Designing a minibinder against a GIY-YIG domain-containing protein

The target was a GIY-YIG domain-containing protein from the Patescibacteria group, or possibly one domain of it: MYYVYYLQMANGQIYTGSTADLKKRILDHRRGNVNTTSKYLPVRLLGYEAYDMKSDAQRREKYLKTTEGKRFFRQQYRDILNKYMRV

We began with this 93-residue binder: RRRYREVTESELDSPDLRERFPTVLVEVFGKRSDERGLEERVAEQIELFREIQEEIRREDGRPPPSLILVYAEPYPVDDDTAVYTIRIAFPKR

Predicted complex (target, then binder):
């Protein structure tokens, strides 16, 4: 399984990453072992996508890092973020 | 055995549960022709989520989550691909 995951950082911004080992990677972020997110702890896991094929996960991550992909993601997750992740 | 409870969408949408049980969204993609395999992967992702929460809580000195609530529904993506959208709610504390 290959994962594309989404973290909300303390500054409110969304970090997107991919990994073959979701548990280890989430814990690395939480422990401050990832430079990009270590400056904006704590992080909160918003969700993730599980793929059988690494190429599908890589294509998804690459798309989500474009301006168009980020706009689409915010629309796709808008209701979930407003409805369930408001704490 | 299993430490999660399947619930309806309306149960998860109730204001009381939303306040007490924050939700994570998980999507599992697979072949439409392999419905049983896709359902097995859904179960694996629920277990993976529990393992992640258990480790986070252990690092914080908190007990493992006593209960996890799950609502899962399938959607076709295209002729060959389906997705299970899984809402996993877990206790705030």
């Amino acid at each position: 399984m290959y994962y594309v995951y989404y973290l909300q950082m303390a500054n409110g911004q969304i970090y997107t990453g991919s990994t073959a080992d979701l548990k280890k990677r989430i814990l690395d972020h939480r422990r401050g072992n990832v430079n990009t997110t270590s400056k904006y702890l704590p992080v909160r896991l918003l969700g993730y996508e599980a793929y059988d094929m690494k190429s599908d996960a890589q294509r998804r991550e690459k798309y989500l890092k474009t301006t168009e992909g980020k706009r689409f993601f915010r629309q796709q997750y808008r209701d979930i973020l407003n409805k369930y992740m408001r704490v | 055995r299993r430490r999660y409870r399947e619930v309806t969408e309306s149960e998860l949408d109730s204001p009381d549960l939303r306040e007490r049980f924050p939700t994570v969204l998980v999507e599992v993609f697979g072949k439409r022709s392999d419905e049983r395999g896709l359902e097995e992967r859904v179960a694996e992702q629920i277990e993976l989520f529990r393992e992640i929460q258990e480790e986070i809580r252990r690092e914080d000195g908190r007990p493992p989550p006593s209960l996890i609530l799950v609502y899962a529904e399938p959607y076709p993506v295209d002729d060959d691909t389906a997705v299970y959208t899984i809402r996993i709610a877990f206790p705030k504390r």

At the site, the binder's first strand paired with the backbone of target Leu46, Tyr48 and Ala50. Its third helix lay across target Tyr3, Leu22 and Lys23 and presented acidic side chains to target Arg30 and Arg31. Other contacts reached target Lys83 and Tyr84. Nothing here was measured; structures and outcomes alike were computed.

Each mutant was compared with the baseline, the best design so far. Residues are the binder's unless I assign them to the target.

The binder was first altered by tyrosine in place of Asp13, alanine in place of Ile52 and phenylalanine in place of Arg87. Its predicted grip loosened greatly. Asp13 had formed a salt bridge with target Lys83, Arg87 had hydrogen-bonded to target Tyr84, and Ile52 had rested against target Leu22 and Lys23. The mutant could not be placed reliably, so any of these losses might have mattered.

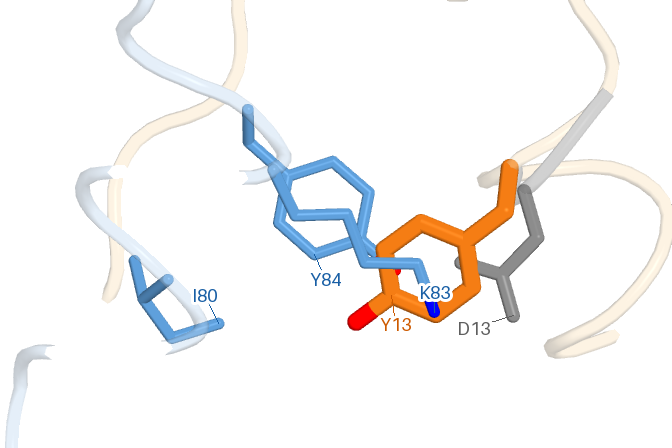
Tyrosine (orange) in place of Asp13 (gray), overlaid on the earlier pose near target Lys83 and Tyr84 (blue). Throughout, dashed lines are the polar contacts of just the one model drawn; the text goes by what most predictions agree on, which may be fewer bonds.

For methionine in place of Leu25, glutamine in place of Ile52 and tryptophan in place of Lys92, the takeaway was that predicted binding deteriorated sharply. No dependable complex emerged. Leu25 had leaned on target Tyr77 and Ile80, while Lys92 had no lasting contact, making the two hydrophobic positions the likelier causes.

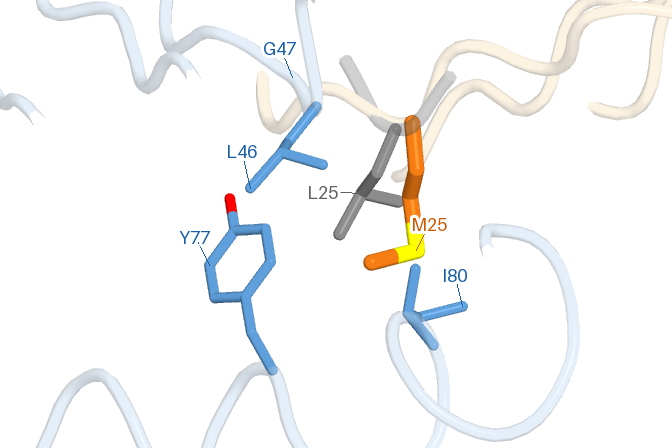
Methionine in place of Leu25, overlaid on the earlier pose near target Tyr77 and Ile80.

When tyrosines in place of Glu27 and Phe29 and lysine in place of Glu59 were introduced, the modelled complex was weaker. Both tyrosines preserved the strand pairing and added packing. Lys59, however, exchanged salt bridges with target Arg30 and Arg31 for a positive charge beside the latter, which probably outweighed those additions.

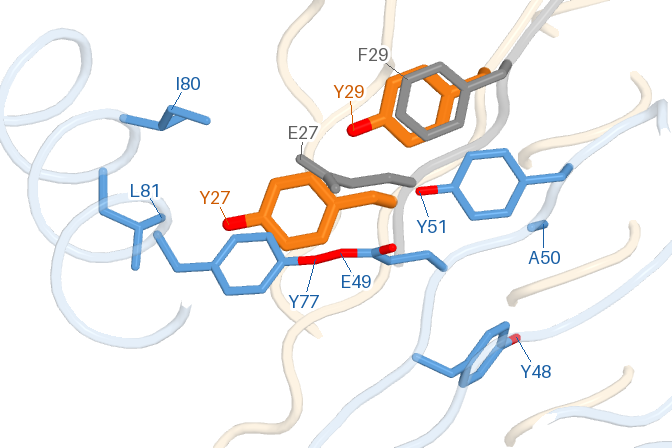
Tyrosines in place of Glu27 and Phe29, with target Glu49, Tyr51 and Tyr77.

Our model suggested that threonine in place of Pro22, tyrosine in place of Phe29 and lysine in place of Arg41 enhanced recognition of the target. Tyr29 still lay against target Tyr51, Lys41 kept the salt bridge with target Asp52, and Thr22 only grazed target Tyr84. Apart from Val28 settling against target Ala50, the contacts offered little explanation. This mutant became the baseline.

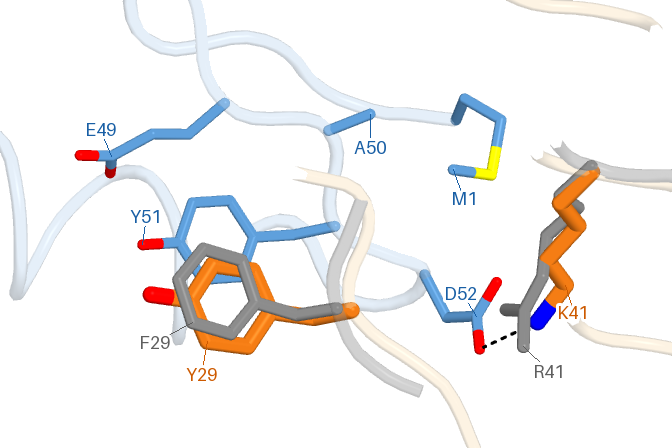
Tyrosine in place of Phe29 and lysine in place of Arg41, with target Met1, Tyr51 and Asp52.

The computed verdict on glutamines in place of Val24 and Ile52, with isoleucine in place of Lys92, was greatly reduced binding. Val24 had contacted target Leu46, so two nonpolar contacts to target leucines had turned polar. That plausibly hurt, though there was no trustworthy pose to inspect.

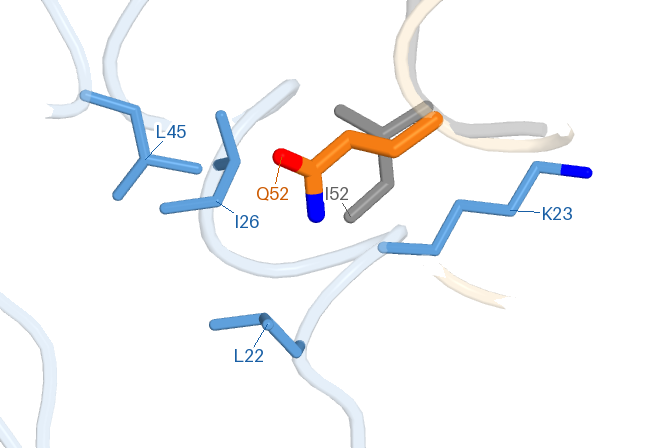
Glutamine in place of Ile52, with target Leu22, Lys23 and Ile26.

Next the binder received phenylalanine in place of Tyr29, tryptophan in place of Ile52 and methionine in place of Ile56. Its expected grip was much looser, and its position uncertain. Phenylalanine had been tolerated at the start, which pointed toward the helix. Tryptophan may have crowded target Leu22, or methionine may have fitted poorly against target Arg30.

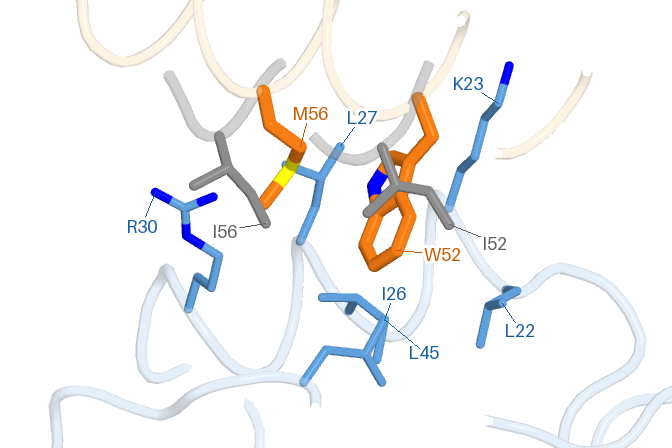
Tryptophan in place of Ile52 and methionine in place of Ile56, with target Leu22, Ile26 and Arg30.

With isoleucine in place of Leu25, glutamate in place of Ile52 and arginine in place of Glu59, predicted binding deteriorated severely. Again no reliable arrangement was found. A charge at the nonpolar contact with target Leu22, and an arginine facing two target arginines, were both plausible liabilities.

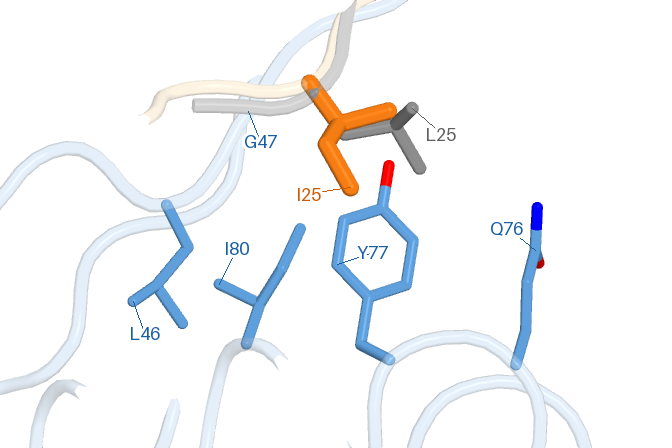
Isoleucine in place of Leu25, overlaid on the earlier pose near target Leu46, Tyr77 and Ile80.

When leucine in place of Arg18, valine in place of Thr23 and glutamine in place of Arg87 went in, the modelled complex was about as tight as before. Leu18 removed a positive charge near target Lys83 and Arg86, and both it and Val23 nestled against target Tyr84. These seemingly helpful changes brought no clear benefit, and the baseline stayed.

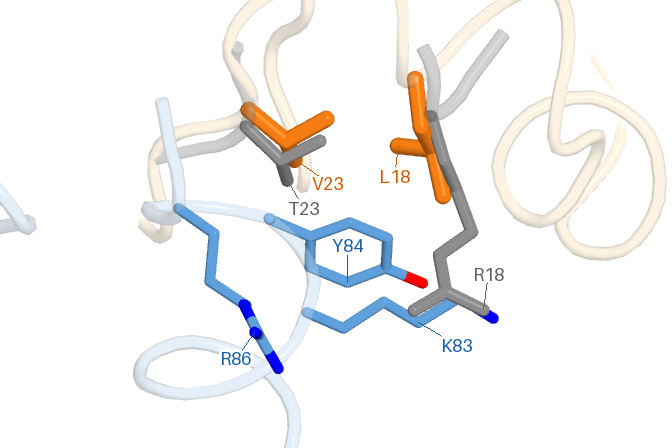
Leucine in place of Arg18 and valine in place of Thr23, with target Lys83, Tyr84 and Arg86.

Our model suggested that histidine in place of Arg18, methionine in place of Phe49 and tyrosine in place of Glu59 hardly affected recognition. Met49 reached target Leu45 and Tyr48, and Glu51 gained a salt bridge with target Lys23. This perhaps offset losing Glu59's salt bridges and Gln45's hydrogen bond to target Tyr3. The mutant was not kept.

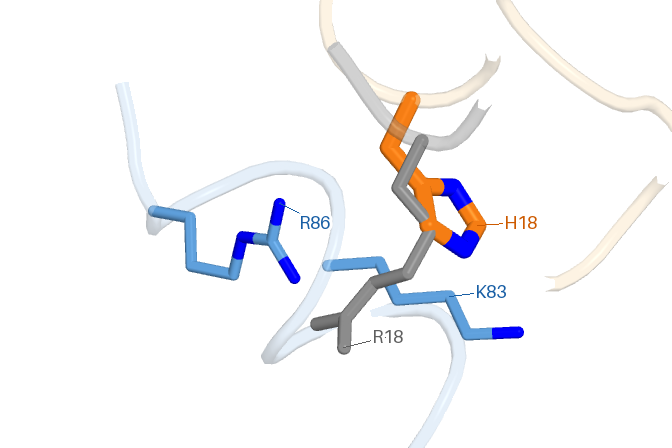
Histidine in place of Arg18, with target Lys83 and Arg86.

The verdict on valine in place of Thr23, alanine in place of Val24 and arginine in place of Leu25 was improved predicted binding. Val23 sat against target Tyr84, which threonine had only brushed, while Ala24 had less contact with target Leu46. Arg25 lost contact with target Ile80 but kept the strand pairing and still met target Tyr77, an aromatic partner that can suit arginine. No single substitution could be credited, and all three entered the baseline.

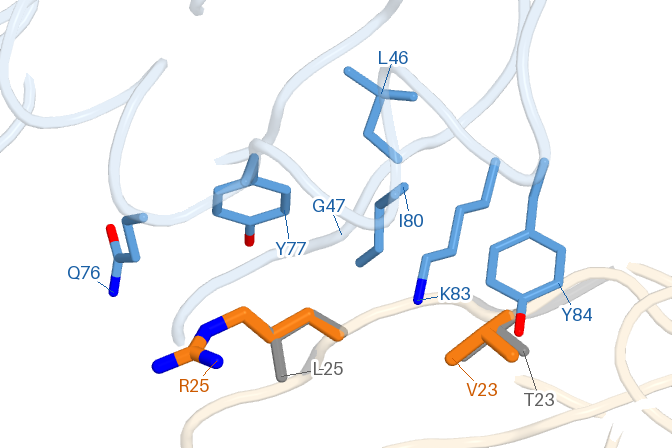
Arginine in place of Leu25 and valine in place of Thr23, with target Tyr77, Ile80 and Tyr84.

The binder was then altered by tryptophan in place of Val23, glutamate in place of Lys41 and aspartate in place of Glu59. Its computed grip loosened. Trp23 covered target Ile80 and Tyr84, but the charge reversal at 41 broke the salt bridge with target Asp52, and the shorter Asp59 bridged only to target Arg31. The lost charge pairs probably dominated.

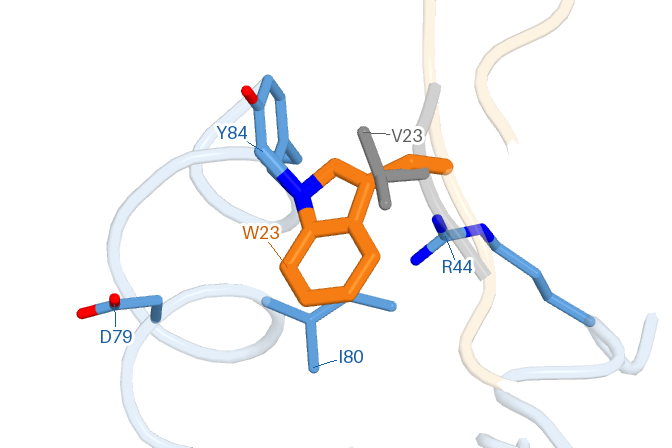
Tryptophan in place of Val23, with target Arg44, Ile80 and Tyr84.

The takeaway for aspartate in place of Leu12, serine in place of Asp60 and tryptophan in place of Lys92 was a steep fall in predicted binding. None of the new residues engaged the target consistently. Target Arg30 lost its salt bridges with both Asp60 and Glu59, a likely cause, although replacing Leu12 could also have unsettled the binder's first helix.

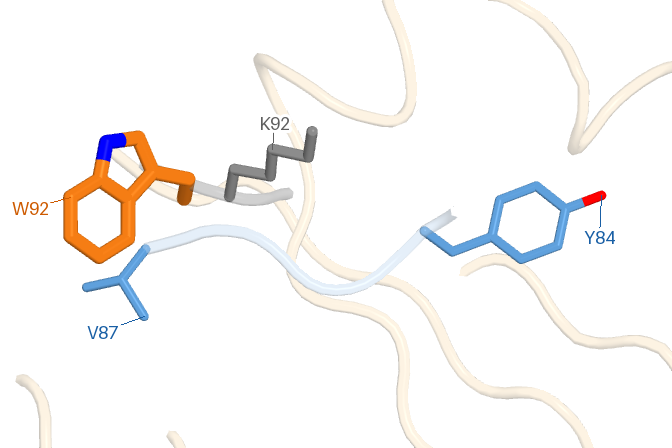
Tryptophan in place of Lys92, with target Tyr84 and Val87.

When arginine in place of Val23, leucine in place of Val28 and methionine in place of Ile52 were introduced, the predicted complex was far weaker. Arg23 met target Ile80 instead of target Tyr84, and packing was lost at target Met1, Tyr3 and Lys83. Met52 kept isoleucine's partners, so the contacts did not establish that position 52 was responsible.

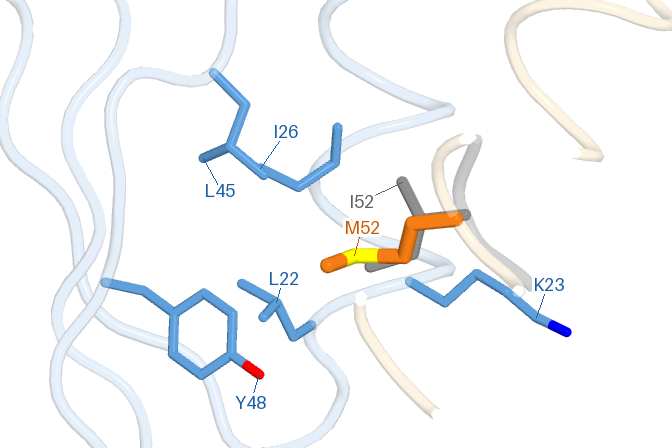
Methionine in place of Ile52, with target Leu22, Lys23 and Ile26.

Our model suggested that aspartate in place of Thr22, leucine in place of Arg25 and asparagine in place of Glu27 hindered recognition. Leu25 regained target Ile80, and Asn27 removed a negative charge beside target Glu49. However, Thr22's hydrogen bond to target Arg44, present in this baseline, disappeared along with Glu55's salt bridge to target Arg31, and those losses may have counted for more.

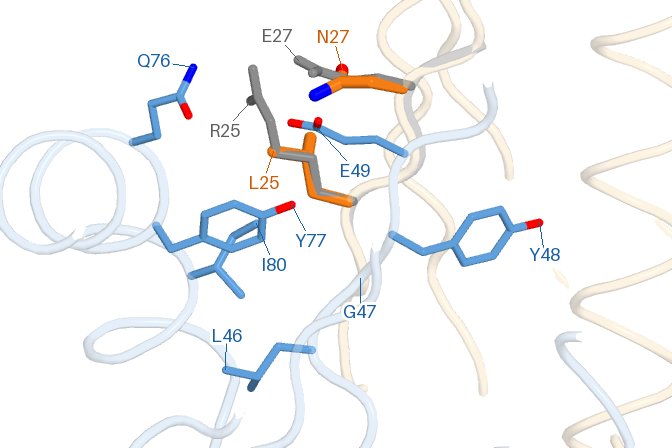
Leucine in place of Arg25 and asparagine in place of Glu27, with target Glu49, Tyr77 and Ile80.

The computed verdict on tryptophan in place of Val26, lysine in place of Gly30 and isoleucine in place of Gln45 was sharply reduced binding. Isoleucine's side chain could not make glutamine's hydrogen bonds to target Tyr3 and Tyr48. Arg25 also lost its backbone pairing with target Leu46 and Tyr48, perhaps because the bulky Trp26 pushed the strands apart.

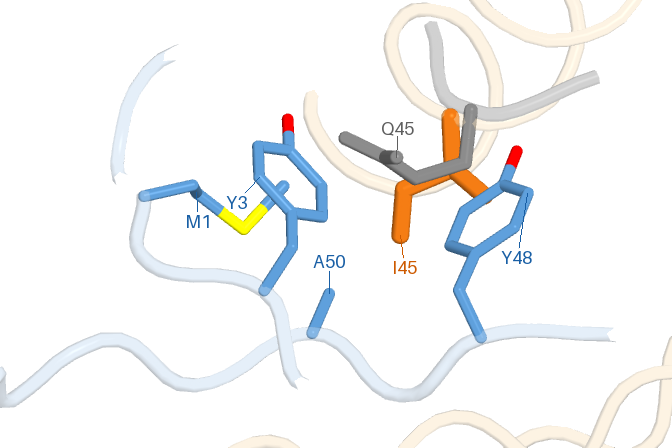
Isoleucine in place of Gln45, with target Tyr3, Tyr48 and Ala50.

The binder was altered by arginine in place of Glu40, aspartate in place of Glu51 and tyrosine in place of Phe90. Its predicted grip stayed much as it was, in keeping with positions that made little or no target contact. Elsewhere, Phe49 gained contact with target Leu45 while Glu55 lost its salt bridge. The baseline was retained.

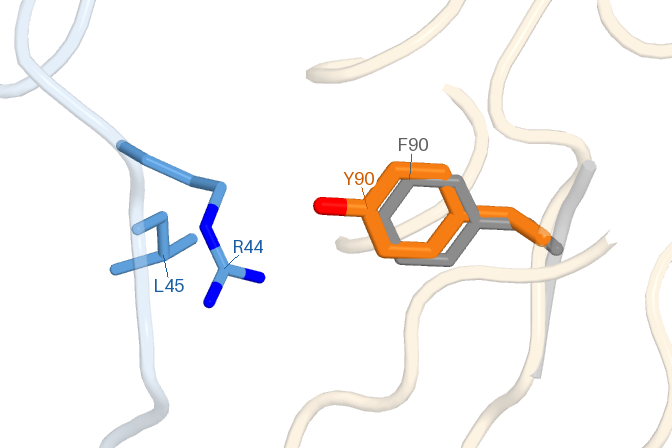
Tyrosine in place of Phe90, with target Arg44 and Leu45.

The best design overall carried Thr22, Val23, Ala24, Arg25, Tyr29 and Lys41, and was predicted to bind far better than the start, with a confidently modelled interface: RRRYREVTESELDSPDLRERFTVARVEVYGKRSDERGLEEKVAEQIELFREIQEEIRREDGRPPPSLILVYAEPYPVDDDTAVYTIRIAFPKR

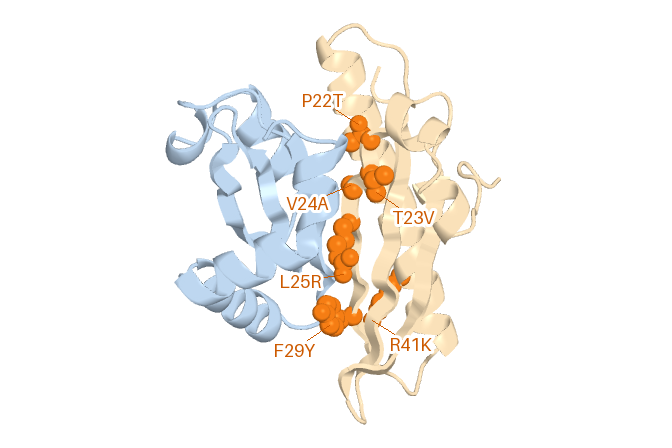
The final complex, with the target pale blue, the binder pale orange and the side chains that differ from the start as orange spheres.

So what did this target want? The predictions favored an intact strand pairing through binder positions 25, 27 and 29. Along that strand, the best design offered threonine at 22 to target Arg44, valine at 23 to target Tyr84, arginine at 25 to target Tyr77, a compact valine at 26 to target Tyr48 and an aromatic ring at 29 to target Tyr51.

On the helix, they favored a positive charge at 41 for target Asp52, glutamine at 45 for target Tyr3 and Tyr48, hydrophobic Leu48 and Ile52 against target Leu22, and acids at 55, 59 and 60 facing target Arg30 and Arg31. They argued against replacing Ile52, since every mutant that did so fared far worse, and against charge reversal at 41 or 59, losing the acid at 60, or combining bulk at 26 with a nonpolar residue at 45. Because substitutions always came in groups, each of these preferences remained an inference.